The starting design was an antibody Fv set against a PilZ domain-containing protein from Geobacteraceae.

Target sequence: MHGKKRSDQRFTLLSKGRMDINGAHYNCLVDNISTIGALIEVTASEQKHISVGETGILNTVLLSPVKFLCKVVRINLNQVGLQFVGN

Starting design: VH: DVQLKQSGPGLVQPSQSLSITCTVSGFSLSDSSFHWVRQSPGKGLEWLGVIYSNGNTKYNAAFISRLTISKDNSKSQVFFKMNSLQANDTGIYYCGRYDYDNDDYYWGQGTSVTVSS VL: DIQMTQTTSSLSASLGDRVTISCRASQDINIFLNWYQQKPDGTVKLLIYYANKLASGVPSRFSGSGSGTDYSLTISNLEQEDIATYFCQQYLKLPWTFGGGTKLEIK

Computed backbone of the complex, before any changes:
Amino acid sequence: MHGKKRSDQRFTLLSKGRMDINGAHYNCLVDNISTIGALIEVTASEQKHISVGETGILNTVLLSPVKFLCKVVRINLNQVGLQFVGN
Amino acid sequence: DVQLKQSGPGLVQPSQSLSITCTVSGFSLSDSSFHWVRQSPGKGLEWLGVIYSNGNTKYNAAFISRLTISKDNSKSQVFFKMNSLQANDTGIYYCGRYDYDNDDYYWGQGTSVTVSS
Amino acid sequence: DIQMTQTTSSLSASLGDRVTISCRASQDINIFLNWYQQKPDGTVKLLIYYANKLASGVPSRFSGSGSGTDYSLTISNLEQEDIATYFCQQYLKLPWTFGGGTKLEIK
């Protein structure tokens, strides 16, 4: 990110999700989501296995089950910032 | 001006260790991950492992018992060490830099390694 | 492990031609696919990422397509400098795996 506030509209979710990275599965809470990315939370033990630059798939439920192809772009404690890729 | 320079011996005796240093010019190691890939006549291209910007490593399970990847951020160097080389480890060893922000991937020039009997 | 297959190991084409190189994954890789060019001197560069995104500095005559398990690289208007071996690579799962390569020759 550019170090300024995000330029996209965000929706606060109360939804659980699953993040799949390199064949590993991480349960997560989706804090907010936009058309270009998401902020998720994972446990501290899971966070240490996730690195910036890794690609993966976020599975969650909005109106229905959806998956987002994504890249990890930042990590701060239990929060993981995702950028959506591929369309 | 981005440059990945690899150094290390080209001829290795059986059962010896291989050490390759990948030196990065023009970039901090803190914004990239570094991957190692080899190319051999028998198995083609094989991914060996990665070191991420935070120092975490992941290895191909076939090599994890004899491979160590490390780095020194202050020297802009990434290190590859593989123990117990045999003839089928003959090949070209590449380091690669993944630039997270730009989705660019740069390969080093390769280190040709021959394990002679 | 995810197996990557390039069934065509070599092909020959004329300058100015359009060629397509195919790559198949043993399971759905969700567009997590790279294409690389390896020149005869051993230098390797990234051409395509996320199956269809053109890497920085790569001429627009290169393009990628595909989804699921089936992917292709298309090179239009072939030039002498395109003499190389082309590899696909998946990065959905570890270990990352490569196709066997397709050697392109210009006659």

All structures and binding outcomes here came from prediction, and none was measured. Antibody residues carry H: or L: for the heavy or light chain, numbered sequentially along each; unprefixed residues are the target's.

The heavy chain sat along the target from a short helix into a strand. H:N56 and H:K58 hydrogen-bonded to the backbones of K48 and H49, while H:Y52 and H:K58 engaged E54. H:Y98 and H:Y100 covered G53, and H:D103 paired with K71. The light chain spread over strand residues T55, G56, I57 and L69, reaching loops at N22 and V85. Each mutant was built on, and compared with, the best design so far, the incumbent.

## Mutant 1: L:Y50E

L:Y50E, in CDR-L2, was computed to be unfavorable. Glutamate kept the tyrosine's contact with V85 and added a hydrogen bond to the G86 backbone, while L:I31 lost G86. The new bond apparently did not make up for replacing a ring with a charge beside valine.

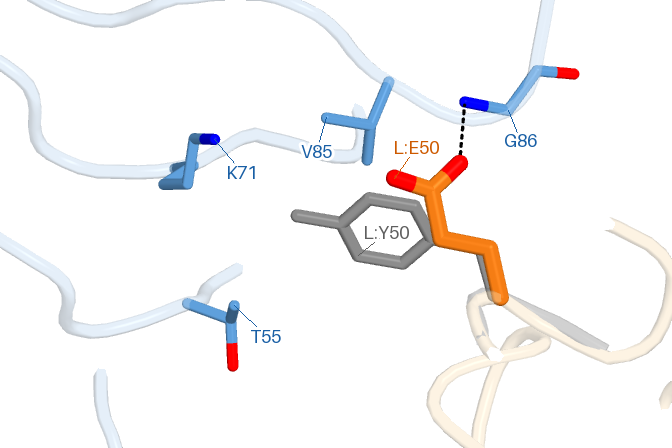
L:Y50E near target T55, K71, V85 and G86, with the old side chain gray, the new one orange and target residues blue. Each close-up shows one of several predicted models, with close polar atoms joined by dashes; the description keeps to bonds found in a majority of the models.

## Mutant 2: L:L92F

L:L92F, in CDR-L3, was computed to be neutral. Leucine had only grazed N22, G23 and I57, and phenylalanine settled against I57. Closer nonpolar contact brought no evident gain here.

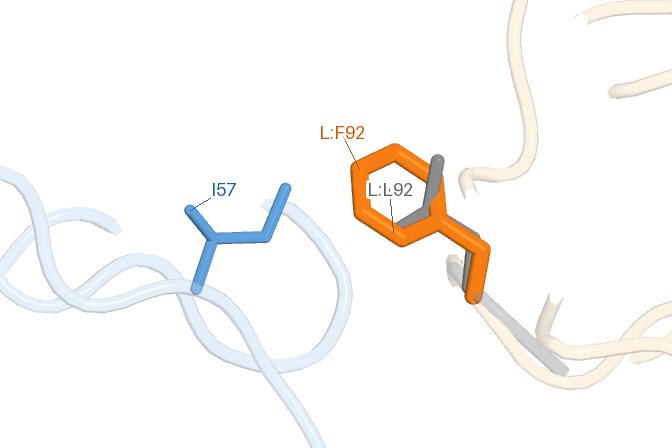
L:L92F beside target I57.

## Mutant 3: L:N30G

The CDR-L1 change L:N30G also came out neutral in the computation. Asparagine had rested on I57 and hydrogen-bonded to K67, whereas glycine merely brushed L69. L:I31 gained V85 and L:F32 lost G56. The bond to K67 therefore seemed dispensable.

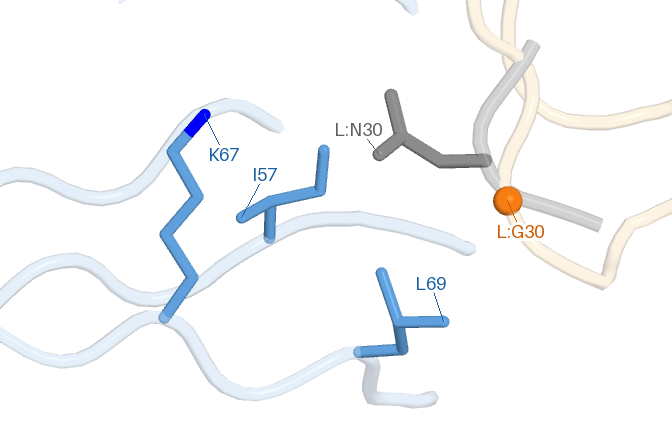
L:N30G with target I57, K67 and L69.

## Mutant 4: L:Y50A

L:Y50A was computed to be strongly unfavorable. Alanine hardly reached V85. Elsewhere, H:Y52 lost its hydrogen bond to E54, L:F32 left G56 and L:K93 left N22, although the L:L94 backbone gained a bond to N22. Such scattered effects suggest that the tyrosine helped seat the whole Fv.

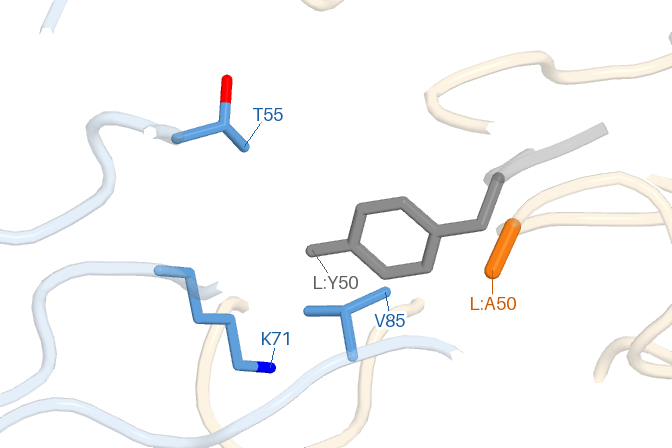
L:Y50A with target T55, K71 and V85.

## Mutant 5: H:D103Q/L:K93S

Together, H:D103Q/L:K93S were computed to be unfavorable. In CDR-H3, uncharged glutamine gave up the salt bridge and made only glancing contact with K71. In CDR-L3, serine kept N22 but lost G23. The missing charge pair is a plausible cause, but neither change was isolated.

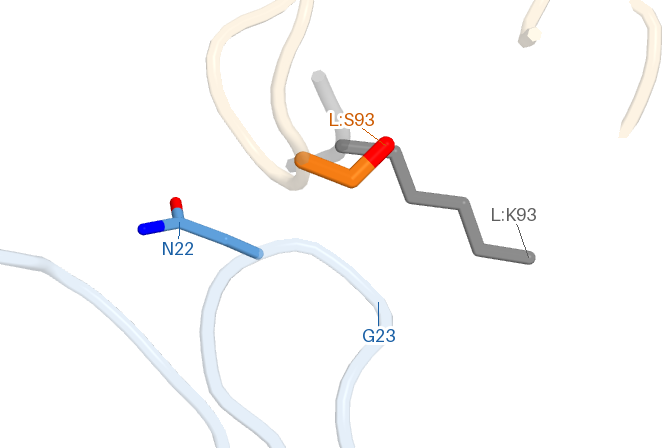
L:K93S beside target N22 and G23.

## Mutant 6: H:D103E

For H:D103E, the computed effect was neutral. Glutamate preserved the salt bridge with K71, suggesting that the flexible lysine could accommodate either length of acid.

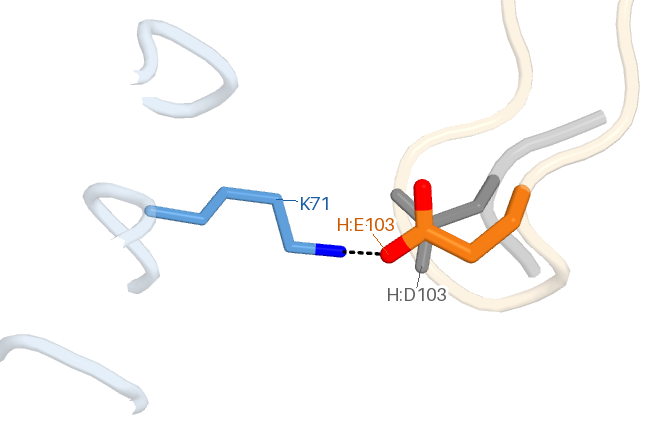
H:D103E facing target K71.

## Mutant 7: H:D103R

H:D103R was computed to be strongly unfavorable, and the complex could no longer be placed reliably. Arginine put a positive charge where aspartate had paired with K71. Repulsion is a likely explanation, consistent with the glutamine and glutamate mutants.

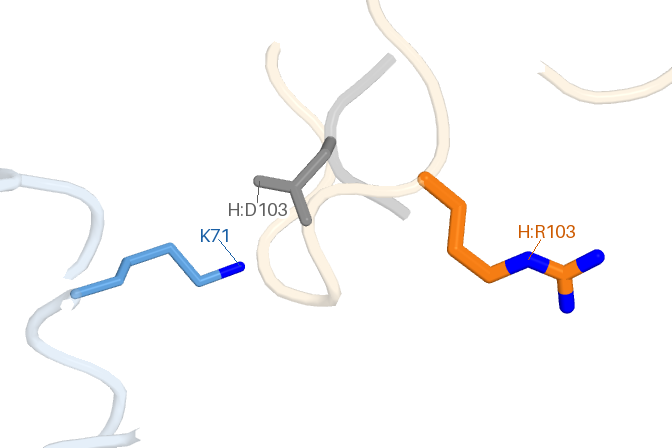
H:D103R and target K71.

## Mutant 8: L:W96Y

L:W96Y, in CDR-L3, was computed to be favorable and became the incumbent. Tryptophan had made no consistent target contact, but tyrosine lay against N22 and hydrogen-bonded to it. A hydroxyl at the tip of a ring probably suited this loop's amide side chain. L:N30 lost its bond to K67, which had already looked expendable.

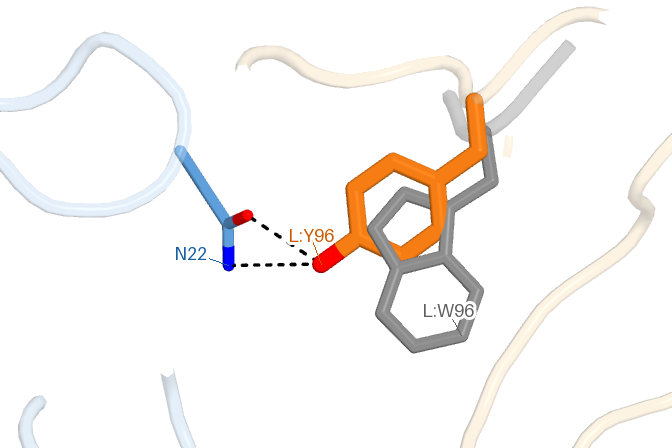
L:W96Y next to target N22.

## Mutant 9: L:F32E/L:Y50V

The pair L:F32E/L:Y50V was computed to be strongly unfavorable, leaving no trustworthy binding arrangement. In the incumbent, L:F32 of CDR-L1 covered T55, G56, I57 and L69, and L:Y50 touched T55 and V85. Removing both rings and putting a charge on this largely nonpolar surface probably disrupted it, though each change's share is unknown.

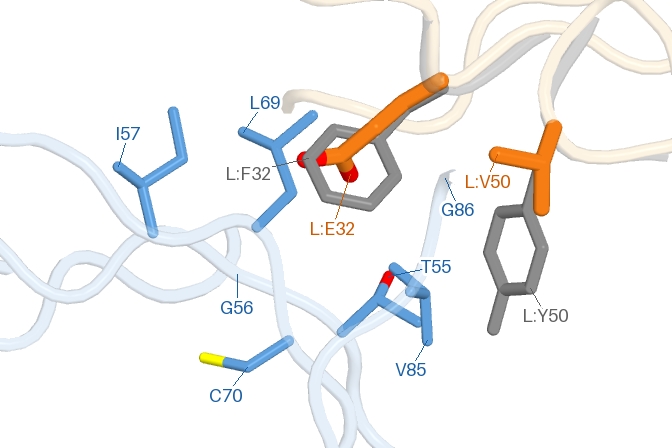
L:F32E/L:Y50V laid onto the earlier design's pose, near target T55, G56, I57, L69 and V85.

## Mutant 10: L:F32A

L:F32A alone was computed to be unfavorable. Alanine lost G56 and I57 and only skimmed T55 and L69. L:Y50 picked up L69 and L:Y91 picked up T55, apparently without compensating. Glycine leaves room on a strand's surface, which a broad ring can fill and a methyl group cannot.

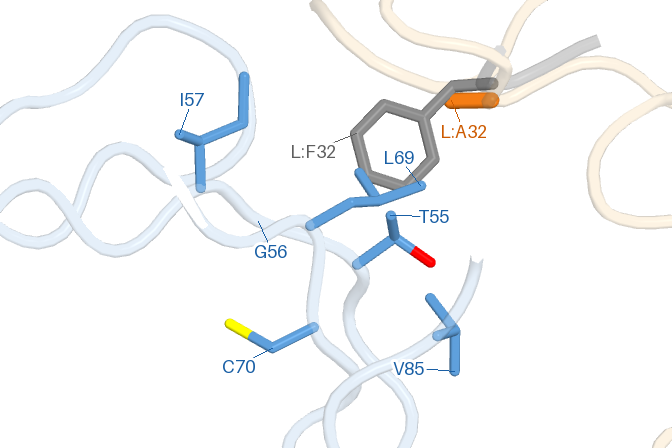
L:F32A over target T55, G56, I57 and L69.

## Mutant 11: L:Y50F

Although it removed only a hydroxyl, L:Y50F was computed to be strongly unfavorable. Phenylalanine still met T55 and V85, and L:L92 lost I57. The hydroxyl seemed to matter, but it had shown no hydrogen bond to the target, and the contacts do not explain so large a penalty.

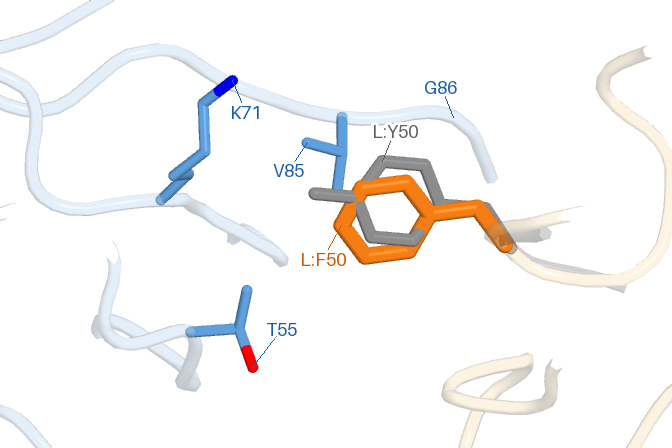
L:Y50F among target T55, K71, V85 and G86.

## Mutant 12: H:Y52H

H:Y52H, in CDR-H2, was computed to be favorable and was carried forward alongside L:W96Y. Histidine stayed against S51 and E54 but lacked the tyrosine's hydrogen bond to E54. A smaller polar ring may have fitted better, though the contacts alone do not account for the gain.

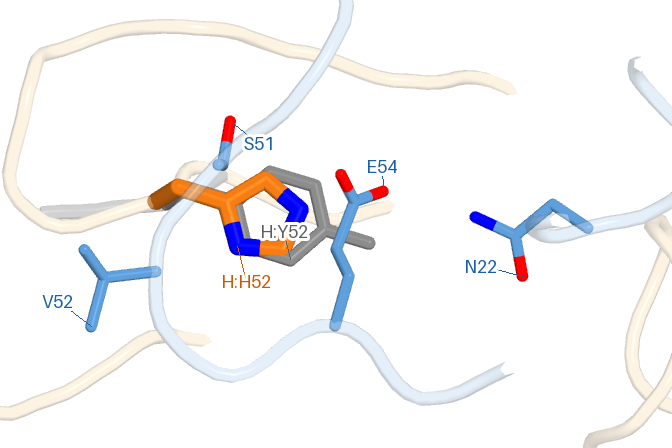
H:Y52H with target N22, S51, V52 and E54.

## Mutant 13: L:Y50L

L:Y50L was computed to be unfavorable. Leucine retained V85 but lost T55. Nonpolar bulk was evidently not enough, and since phenylalanine had kept both contacts yet suffered a large penalty, the preference seemed specific to tyrosine.

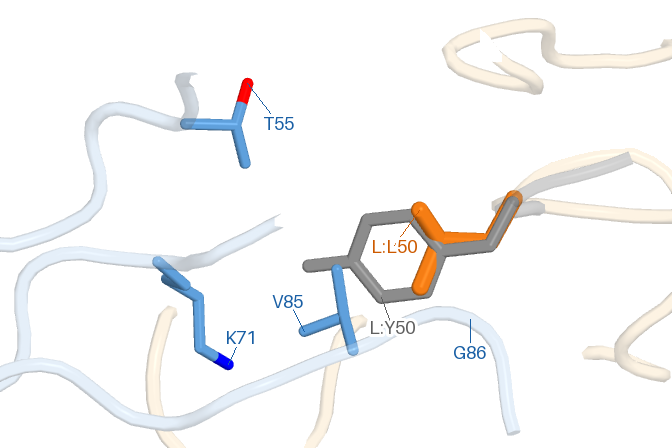
L:Y50L near target T55, K71, V85 and G86.

## Mutant 14: L:Y91F

The computed effect of L:Y91F, in CDR-L3, was neutral. In the incumbent, tyrosine only grazed N22 and T55; phenylalanine lay more firmly against T55. This hydroxyl, unlike that of L:Y50, appeared unimportant.

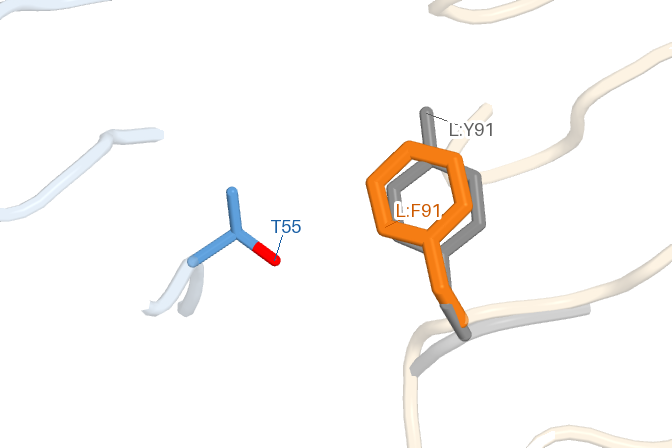
L:Y91F beside target T55.

## Mutant 15: H:Y100F/L:N30W

H:Y100F/L:N30W was computed to be favorable, and both changes entered the incumbent. In CDR-H3, phenylalanine lost the hydrogen bond to the V52 backbone but still covered V52 and G53 and kept its own backbone bond to K71. Tryptophan added K67 to the asparagine's contacts with I57 and L69, while L:I31 gained V85 and L:F32 gained I57. Broader nonpolar coverage may have helped, but neither change can be credited alone.

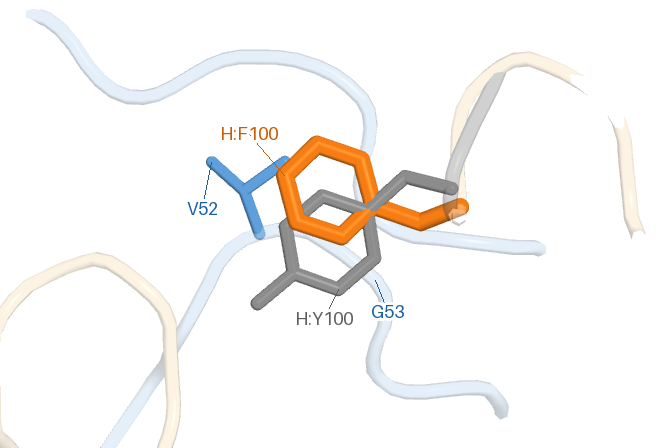
H:Y100F against target V52 and G53.

## Mutant 16: H:K58R/L:Y96M

H:K58R/L:Y96M was computed to be strongly unfavorable. In CDR-H2, arginine kept the hydrogen bond to the H49 backbone but lost the salt bridge with E54. Methionine had no lasting hold on N22, and L:F32 lost I57. Either missing polar interaction could have contributed.

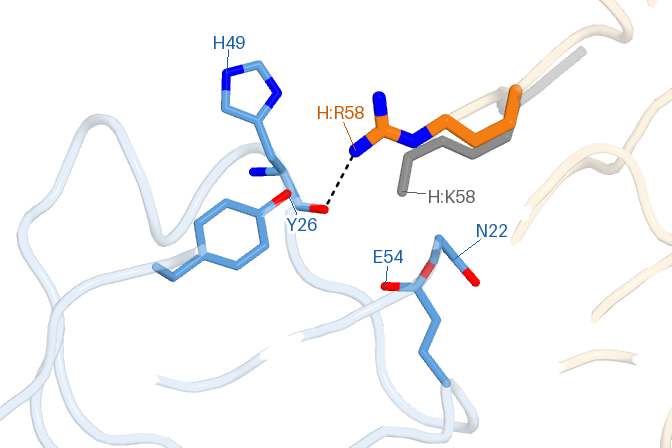
H:K58R with target N22, Y26, H49 and E54.

## Mutant 17: H:N54D/L:Y96T

H:N54D/L:Y96T was computed to be strongly unfavorable, with no dependable placement of the Fv. H:N54, in CDR-H2, had only brushed I50 and S51, while L:Y96 had bonded to N22. Threonine was probably too short to replace that tyrosine, but the added negative charge may also have hurt.

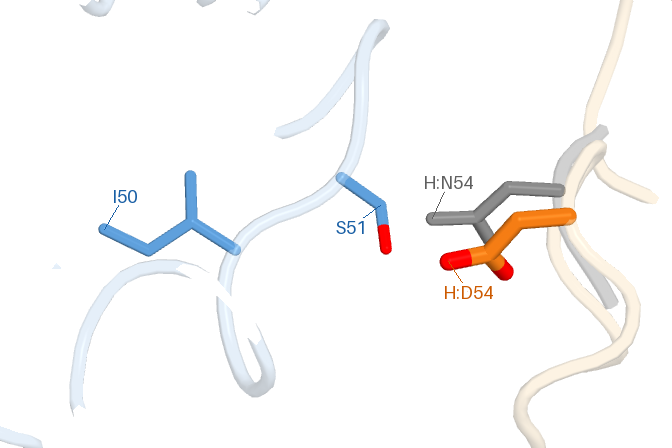
H:N54D laid onto the earlier design's pose, beside target I50 and S51.

## The final design

The best design overall was mutant 15, carrying H:Y52H/H:Y100F/L:N30W/L:W96Y. It was computed to be far more favorable than the start, with a confidently predicted interface.

Final design: VH: DVQLKQSGPGLVQPSQSLSITCTVSGFSLSDSSFHWVRQSPGKGLEWLGVIHSNGNTKYNAAFISRLTISKDNSKSQVFFKMNSLQANDTGIYYCGRYDFDNDDYYWGQGTSVTVSS VL: DIQMTQTTSSLSASLGDRVTISCRASQDIWIFLNWYQQKPDGTVKLLIYYANKLASGVPSRFSGSGSGTDYSLTISNLEQEDIATYFCQQYLKLPYTFGGGTKLEIK

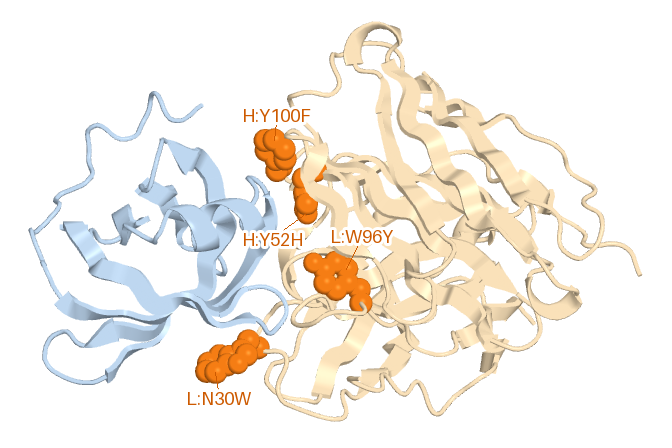
The whole final complex, with the target pale blue, the binder pale orange and side chains that differ from the start as orange spheres.

## What this target wants

The predictions favored aromatic cover over the surface formed by T55, G56, I57, L69 and V85: phenylalanine at L:32 and specifically tyrosine at L:50. They also favored tyrosine at L:96 to reach N22, either acid at H:103 to pair with K71, and histidine over tyrosine at H:52 beside S51 and E54. Tryptophan at L:30 and phenylalanine at H:100 were favored as a pair. Lysine at H:58, linking the H49 backbone and E54, looked worth keeping, although it was never changed alone.

The predictions argued against shrinking L:F32, replacing L:Y50 even with phenylalanine, and placing a positive charge opposite K71. Both mutants that gave up L:Y96 fared badly, though each carried a second change. L:91 and L:92 accepted phenylalanine without benefit. An extra hydrogen bond was no guarantee of better predicted binding, and every favorable mutant gave one up somewhere.